The binder covered a largely helical surface of interleukin 34 from Archelosauria, together with parts of the neighbouring loops. This surface was rich in lysine and arginine, with a tyrosine, a proline and a methionine among its less polar features.

Target sequence: MQRGYVPFLYSVAVLGLAAAVPEECTIIEALQNKLTYQQRLQYMKHYFPINYTVNVQFEEVLRPSNITRLREQDVSELSLRCLWLSVNSQVLPKIRAVLLEKHPSWEYIQDLCVLFEQLDEEYEDCNQGKMDTTVWDVVEQVLTGDAGSSRKPVRPKALLDNCVKVMRMLYNESCASRSLPGQPERRQLPAHGGAIGGGN

Starting sequence of the 73-residue minibinder: MKTELQKFIDFVLEELDPLIDGPDAKKAKKEIKSLLEKKNAEKARKLIKKYSEFDDSDEDAQAIKKDIEEFLN

Modelled complex:
């Protein structure tokens, strides 16, 4: 019955912490602090069985080279950020689902899931009408989870490695400037005609 | 069954996946593997720098190059 106690206590704590929604760059900085090399190595490799894998869709493996190619095709930065957000919002819960709540990595992956949920609220307008059509189709496939699509085994750490490397490609200029931590201010993502990050 | 060197080489090659991801990635990782089997840390680190999509300030690149130096010392 330990499961009953632990989920109940966590639910109360989460409600107490949900008083404010942080600005996009504040969330990205929190992700960077959680996605250090040593934390990914410890929580996603050392605490997993040797050679452990999770099955994900091919489209859920979003690598730095994928971002490079899409930028060469003039895909908008809004589309790339929406793609990255959609992929990781699907992948992180898949990793969490294979862990018991008592596993030493469970809270780590749960904290990442919460940060992505918060980030998703900043990107409410990742609607299909504003993304480039190539990206729109990939995002729809990722979100629908078509059981007929091909899947591949991937190590949990590799998924987080891709997450943080792509994040740095998408946000280093807009969030790595000396903009003040915790200040609600910068919707100065790369300037495209589409509204990025909306009215935060 | 695997030697400690073989386990280390497997670890390094996994850690290179997000860093060396371009069209020459398979060739680059094969060359790096061969250099690590010969315990040539200096040339292995030079090839990682040559083929990495990220510069030397990258946290993962620095950690892997440091691990190679320490293991093959």
């Amino acid at each position: 019955m330990q499961r009953g106690y632990v989920p109940f206590l966590y639910s109360v704590a989460v409600l107490g912490l949900a008083a404010a929604v942080p600005e996009e760059c504040t969330i990205i900085e929190a992700l960077q602090n959680k996605l250090t090399y040593q934390q990914r190595l410890q929580y996603m490799k050392h605490y997993f069985p040797i050679n452990y894998t999770v099955n994900v869709q091919f489209e859920e493996v979003l690598r730095p080279s994928n971002i490079t190619r899409l930028r060469e095709q003039d895909v908008s930065e809004l589309s790339l950020r929406c793609l990255w957000l959609s992929v990781n919002s699907q992948v992180l819960p898949k990793i969490r689902a294979v862990l018991l709540e008592k596993h030493p990595s469970w809270e780590y992956i749960q904290d990442l899931c919460v940060l992505f949920e918060q980030l998703d609220e900043e990107y409410e307008d990742c609607n299909q009408g504003k993304m480039d059509t190539t990206v729109w189709d990939v995002v729809e496939q990722v979100l629908t989870g078509d059981a007929g699509s091909s899947r591949k085994p991937v190590r949990p750490k590799a998924l987080l490695d891709n997450c943080v490397k792509v994040m740095r490609m998408l946000y280093n200029e807009s969030c790595a400037s000396r903009s003040l931590p915790g200040q609600p201010e910068r919707r100065q993502l790369p300037a495209h005609g589409g509204a990025i990050g909306g009215g935060n | 069954m695997k030697t400690e060197l073989q386990k280390f080489i497997d670890f390094v090659l996994e850690e290179l996946d997000p860093l060396i991801d371009g069209p020459d990635a398979k060739k680059a990782k094969k060359e790096i593997k061969s250099l690590l089997e010969k315990k040539n840390a200096e040339k292995a680190r030079k090839l990682i720098k040559k083929y990495s999509e990220f510069d030397d300030s990258d946290e993962d690149a620095q950690a892997i190059k440091k691990d190679i130096e320490e293991f093959l010392n």

In the starting model, the binder met the target through its first helix, its fourth helix and adjoining loops. Each new design was made from the best so far, termed the incumbent, and compared with it. All structures and shifts in binding described here came from computation, and none was checked by experiment.

The predicted consequence of E53I, the first change, was greatly strengthened binding. Glu53, in a binder loop, had only grazed the target's Pro64 and Ser65, whereas Ile53 packed against Pro64 and the binder shifted its pose. A proline ring offers nonpolar surface and no charge, so it plausibly made a better neighbour for isoleucine than for a carboxylate. This design became the incumbent.

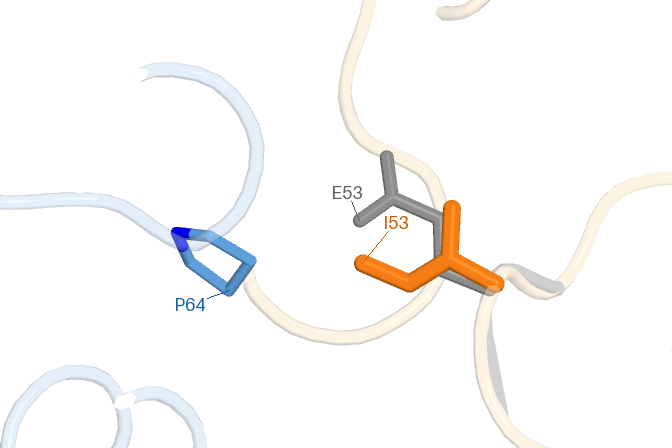
E53I beside the target's Pro64, with the old binder laid onto the new pose; the old side chain is gray, the new one orange and the target blue. Each close-up shows one of several predicted models, with close polar atoms joined by dashes; the discussion ignores those that don't recur across predictions.

With E14D and P18M together in the first helix, the complex was expected to form far less readily. The binder's Glu14 had formed salt bridges with the target's Lys45 and Arg155, but the shorter aspartate kept only Arg155. Met18 spread across the target's Pro64, Asp161, Asn162 and Lys165, where the proline had touched only Asp161. The pose moved, and although the binder's Glu15 picked up Lys45, contacts with the target's Ser65 backbone, Met169 and Arg168 were lost. Either change could have been responsible, and neither was kept.

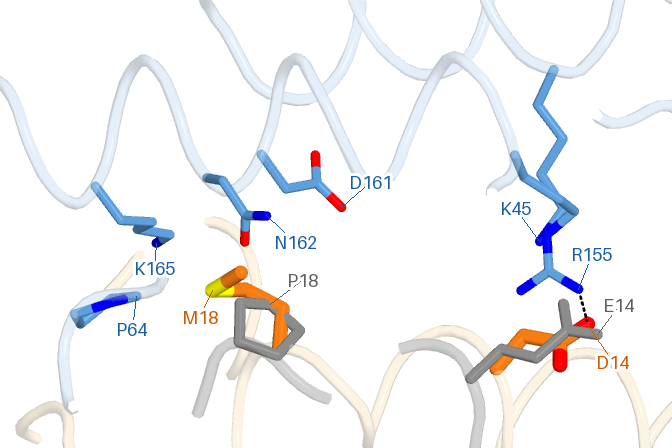
E14D and P18M with the target's Lys45, Pro64, Arg155, Asp161, Asn162 and Lys165.

Taken on its own, N40D appeared in the prediction to be binding-neutral. Neither asparagine nor aspartate at this binder loop position made steady contact with the target, so the added charge had no evident partner. A shift in pose brought the binder's Phe54 against the target's Pro184, to no clear advantage, and the incumbent stood.

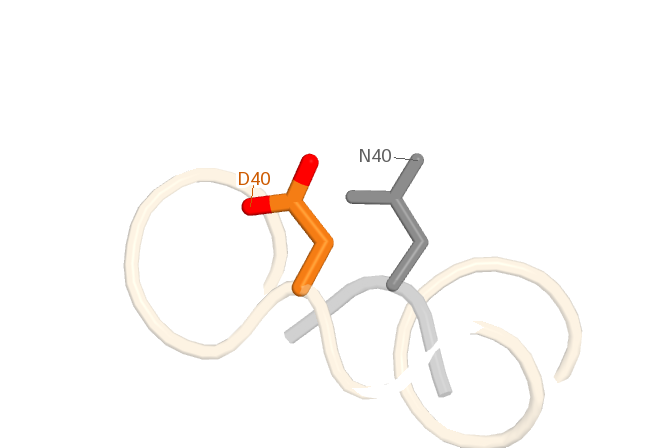
N40D, with no target residue near enough to be drawn.

Combining I53M with E59Q had the computed consequence of roughly preserving binding. Methionine packed on the target's Pro64 as isoleucine had. In the fourth helix, Gln59 kept the glutamate's hydrogen bond to the backbone of the target's Tyr37, but in a shifted pose it no longer packed on Thr36 or Tyr37. These losses were either cheap or offset by the methionine, and the pair was not adopted.

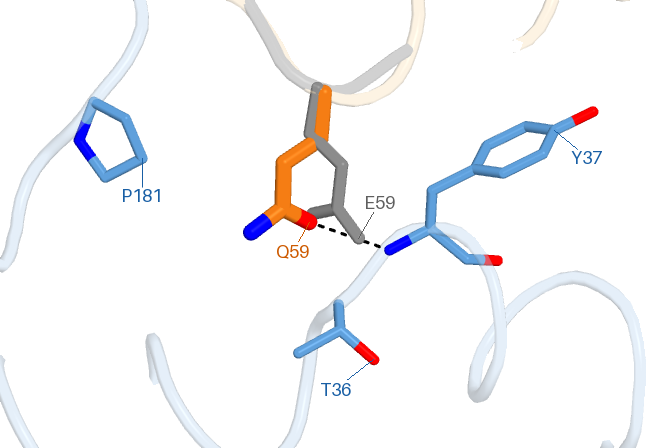
E59Q with the target's Thr36, Tyr37 and Pro181, the old binder laid onto the new pose.

When the binder received E15R and D21M, its complex was predicted to form much less readily, and it could not be placed with confidence. Its Glu15 had hydrogen-bonded to the target's Tyr37 and paired with Lys157. Its Asp21, in the loop after the first helix, had paired with the target's Arg63 and hydrogen-bonded to both the side chain and backbone of Ser65. Reversing one charge and removing the other probably disrupted both sites, though their shares could not be separated. The incumbent remained.

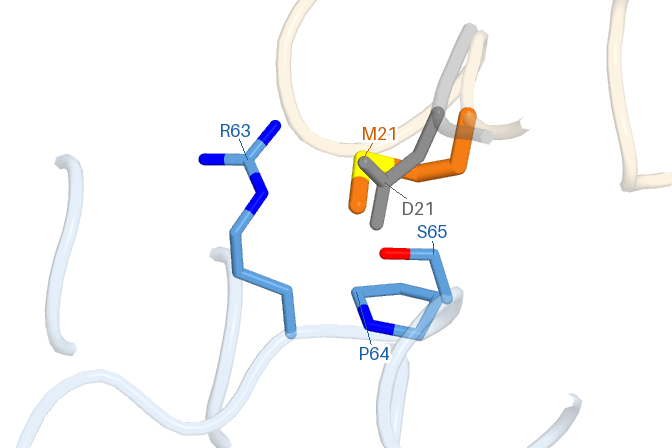
D21M with the target's Arg63, Pro64 and Ser65, the variant laid onto the earlier design's pose.

Taken as a pair, I53M and E59D appeared to favor binding in the model. Met53 again lay on the target's Pro64. As the pose adjusted, Asp59 gave up the glutamate's contact with the target's Thr36 but kept both the packing on Tyr37 and the hydrogen bond to its backbone. Since the same methionine had brought no gain alongside glutamine, aspartate seemed the better residue at position 59, perhaps because a short acidic side chain fitted closely against this basic surface. Whether methionine also helped was unresolved. Both changes passed into the new incumbent.

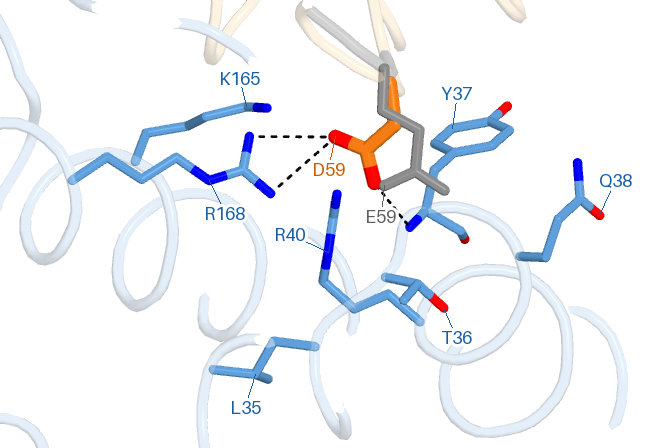
E59D with the target's Thr36, Tyr37, Arg40, Lys165 and Arg168 and nearby residues.

The modelled consequence of M53T was essentially preserved binding. Threonine made no steady target contact where methionine had packed on Pro64. In the altered pose, the binder's Asp21 took up packing on that proline and gained a backbone hydrogen bond to the target's Ser65, while its Glu14 stopped packing on the target's Arg155. Packing from position 53 thus seemed dispensable, and the earlier gain may have owed something simply to removing the glutamate. Met53 was retained.

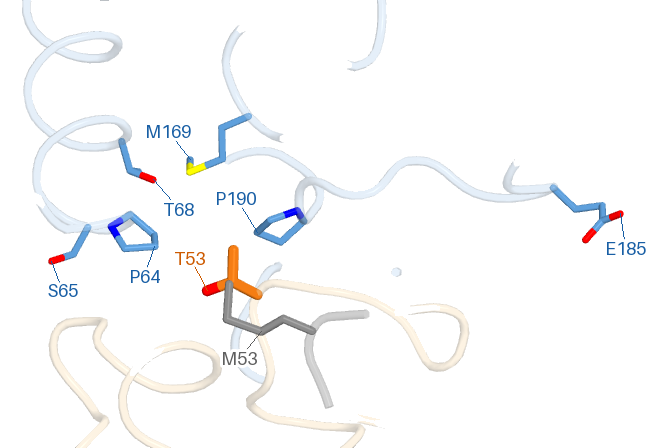
M53T with the target's Pro64, Ser65, Thr68 and Met169 among the residues drawn.

If the binder underwent P18A, the complex was expected to form about as readily as before. Alanine packed on the target's Asp161 just as proline had, suggesting that a small side chain sufficed at this point in the first helix and that the ring was not required. With no gain, the incumbent kept its proline.

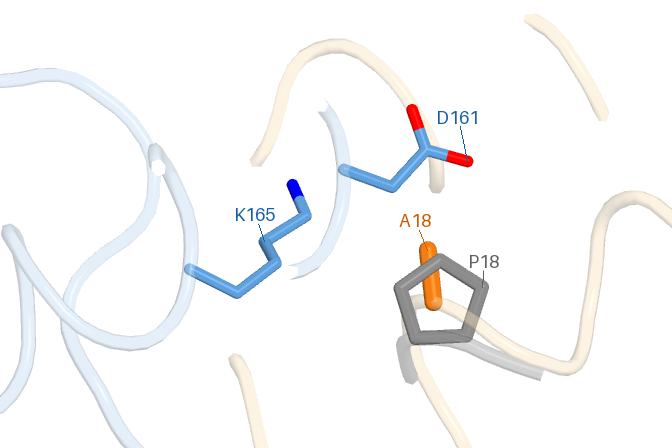
P18A with the target's Asp161 and Lys165.

Taken together, E14Y and M53L appeared from the calculation to disfavor binding strongly, and no reliable pose emerged. Tyrosine could not replace the salt bridges from the binder's Glu14 to the target's Lys45 and Arg155. Leucine resembled the residues already tolerated beside the target's Pro64, so the lost charge was the likelier cause, although this was not tested separately. The design was set aside.

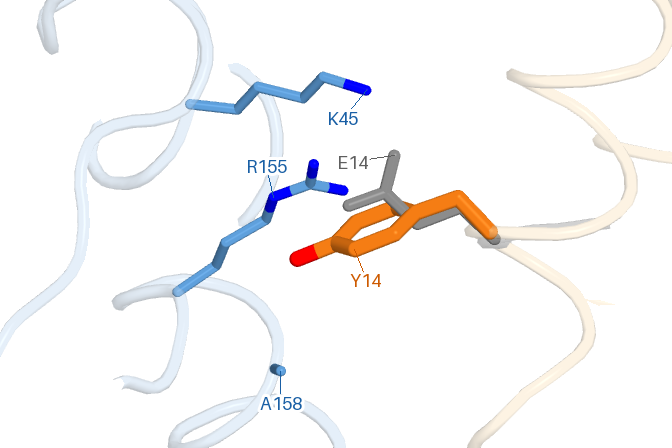
E14Y with the target's Lys45, Arg155 and Ala158, the variant laid onto the earlier design's pose.

For V12I, the predicted consequence was binding much like the incumbent's. This position in the first helix made no steady contact with the target as either valine or isoleucine, so the extra carbon added nothing evident to the interface. Valine stayed.

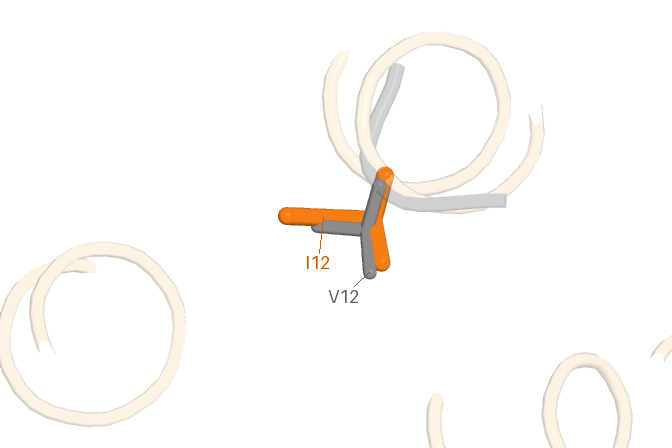
V12I, with no target residue within drawing distance.

With E14D and D55F in the binder, the complex was computed to form far less readily, and its arrangement was uncertain. The first change shortened the acid that had spanned the target's Lys45 and Arg155. The second put a bulky ring where the binder's loop residue Asp55 had rested on the target's Gly182 and Gln183. Both designs carrying E14D had now fared badly, which hinted that reach mattered as well as charge, but each had included another change. The incumbent was unchanged.

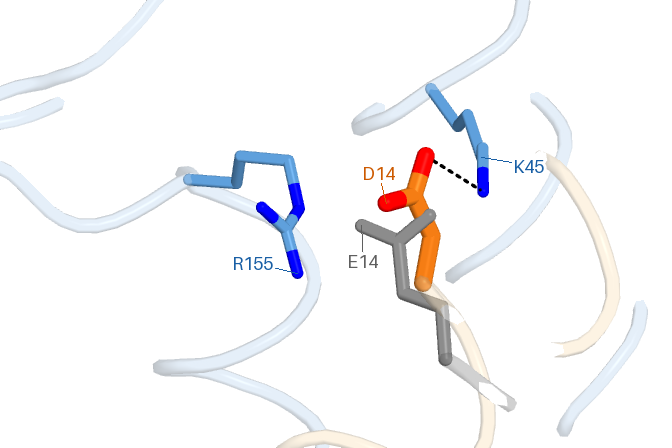
E14D with the target's Lys45 and Arg155.

By itself, A63L appeared to disfavor predicted binding markedly. Ala63, in the binder's fourth helix, had packed on the target's Tyr37, yet the larger leucine scarcely reached it. The pose shifted, the binder's Asp59 lost its hydrogen bond and packing there, and its Asp60 also left the tyrosine. The small alanine had probably allowed the helix to approach closely enough for all of these contacts, and it was kept.

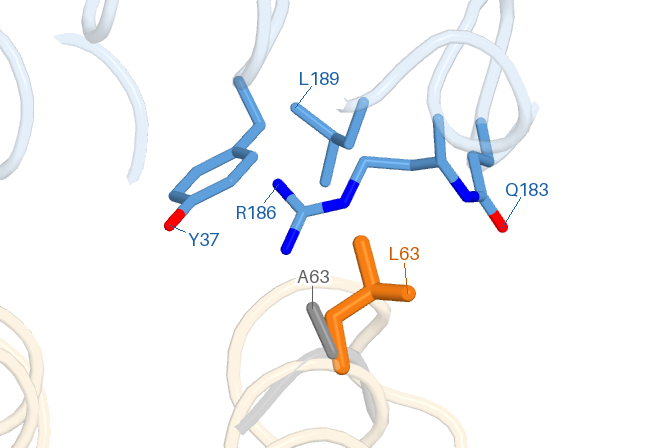
A63L with the target's Tyr37, Gln183, Arg186 and Leu189, the old binder laid onto the new pose.

Introducing E15N with F54W had the expected consequence of greatly weakened binding, with no dependable pose. Asparagine lacked the charge with which the binder's Glu15 had engaged the target's Lys157, and was shorter for reaching Tyr37. Tryptophan enlarged a binder loop residue, Phe54, that had fitted against the target's Pro64, Lys165 and Met169. A lost salt bridge, crowding or both could have explained the result, and neither change was carried forward.

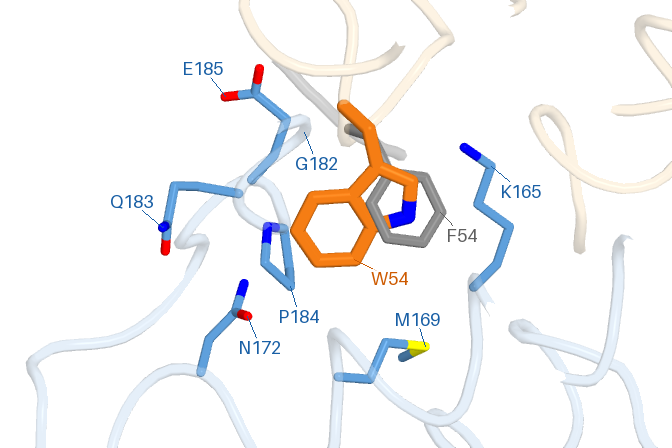
F54W with the target's Lys165, Met169, Asn172 and Gly182 to Glu185, the variant laid onto the earlier design's pose.

If the binder underwent E15R alone, its complex was predicted to form far less readily. The model again settled on no clear pose, showing that this change was sufficient without D21M. Glu15 had packed on and hydrogen-bonded to the target's Tyr37 while pairing with Lys157, and arginine presumably turned that last attraction into repulsion. The glutamate remained.

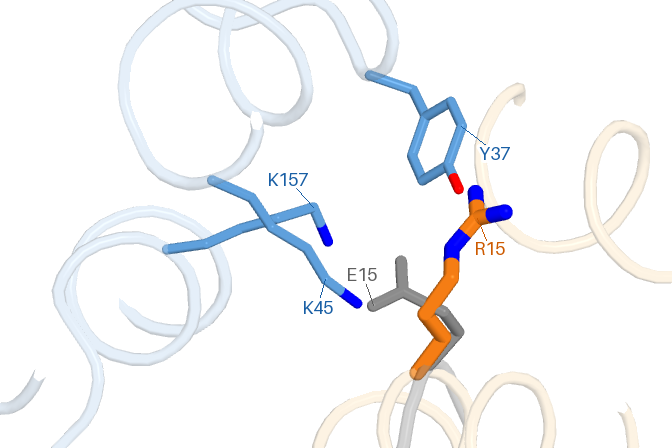
E15R with the target's Tyr37, Lys45 and Lys157, the variant laid onto the earlier design's pose.

Considered alone, F54Q appeared to disfavor binding strongly in the prediction. Glutamine still packed on the target's Lys165 but lost Pro64 and Met169. The phenyl ring had evidently bridged a nonpolar patch that a flexible, polar side chain covered poorly. The incumbent kept Phe54.

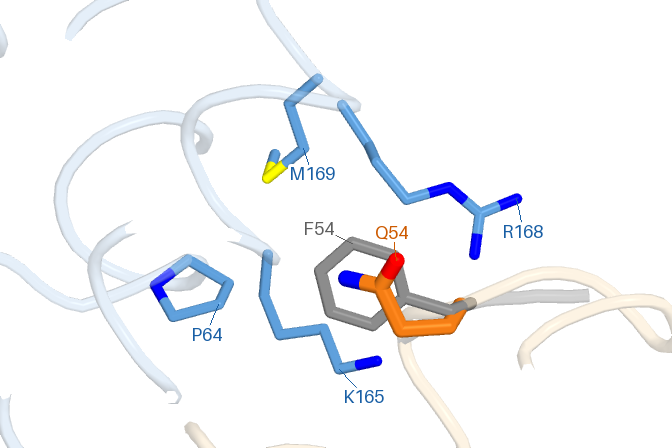
F54Q with the target's Pro64, Lys165, Arg168 and Met169, the old binder laid onto the new pose.

The computed consequence of E14K with D21S was much weaker binding, and the binder's placement was unresolved. Lysine brought positive charge to a position that had faced the target's Lys45 and Arg155. Serine could in principle still hydrogen-bond to the target's Ser65, but could not form the aspartate's salt bridge with Arg63. Both changes plausibly contributed, and both were discarded.

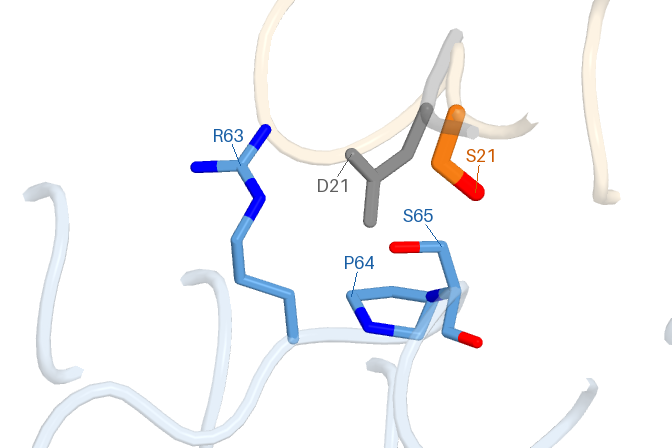
D21S with the target's Arg63, Pro64 and Ser65, the variant laid onto the earlier design's pose.

Given G22N and F54G, the binder was expected to form its complex far less readily, and no trustworthy pose was found. The binder's loop residue Gly22 had only brushed the target's Ser65, whereas Gly54 left no side chain to cover Pro64, Lys165 and Met169. In light of F54Q, losing the ring was probably enough, though an effect of asparagine could not be excluded. The incumbent was retained.

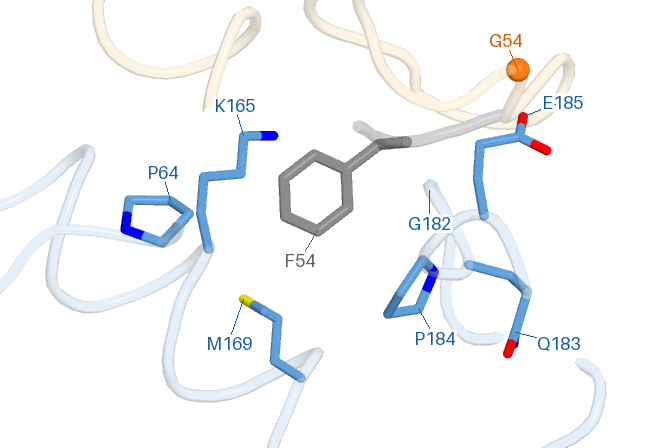
F54G with the target's Pro64, Lys165, Met169 and Gly182 to Glu185, the variant laid onto the earlier design's pose.

Taken on its own, D21E appeared in the model to disfavor binding sharply. Glutamate kept the packing on the target's Arg63 and Ser65 and the hydrogen bonds to the serine, but lost the salt bridge with Arg63. The pose shifted, and elsewhere the binder's Asp59 lost its hold on the target's Tyr37. Because the charge was unchanged, the extra methylene had probably upset the fit of this loop and displaced the binder. Asp21 stayed.

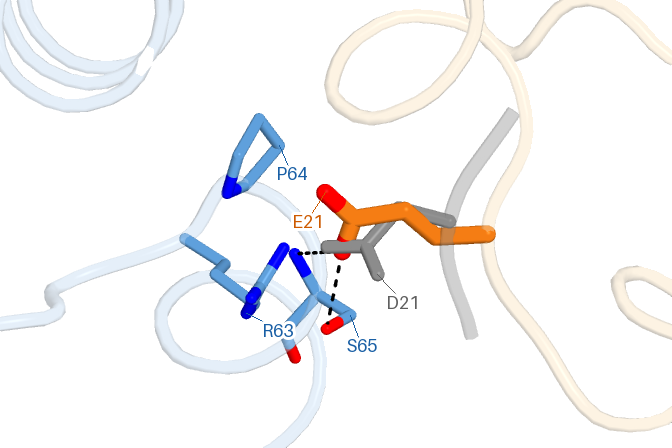
D21E with the target's Arg63, Pro64 and Ser65.

The best design overall was therefore the one that introduced I53M and E59D, differing from the start by E53M and E59D. Its interface was modelled with confidence, and its predicted binding was far stronger than that of the starting design.

Final sequence: MKTELQKFIDFVLEELDPLIDGPDAKKAKKEIKSLLEKKNAEKARKLIKKYSMFDDSDDDAQAIKKDIEEFLN

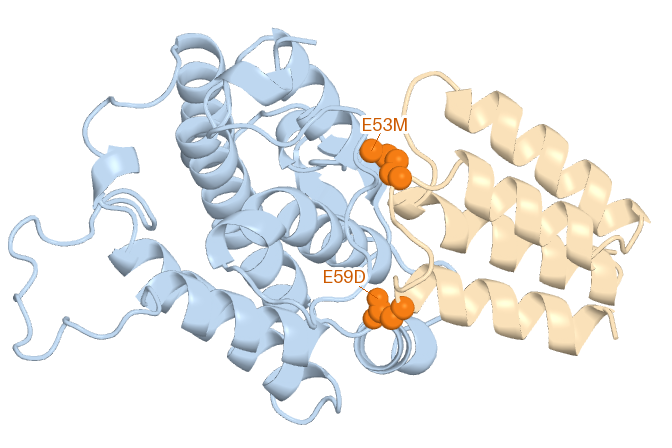
The whole final complex, with the target pale blue, the binder pale orange and the side chains that differ from the start as orange spheres.

Overall, the predictions favored a binder that met this basic surface with acids of the right length. Single changes supported glutamate at binder position 15, against the target's Tyr37 and Lys157, and aspartate at 21, against Arg63 and Ser65. Glutamate at 14, spanning the target's Lys45 and Arg155, also seemed preferred, though it was only altered in combination. Aspartate suited position 59, beside the target's Tyr37 backbone. The binder's Asp58 and Asp60 supplied salt bridges to the target's Lys165, and to Arg168 and Arg40 respectively, but were never varied.

Among nonpolar contacts, the predictions favored phenylalanine at binder position 54, across the target's Pro64, Lys165 and Met169, and a small alanine at 63, against Tyr37. Position 53 accepted isoleucine, methionine or threonine, all uncharged, and position 18 accepted proline or alanine, while conservative changes at 12 and 40 made little difference. The changes to avoid were reversing or removing the charge at 14, 15 or 21, lengthening Asp21, giving up the ring at 54 and adding bulk at 63.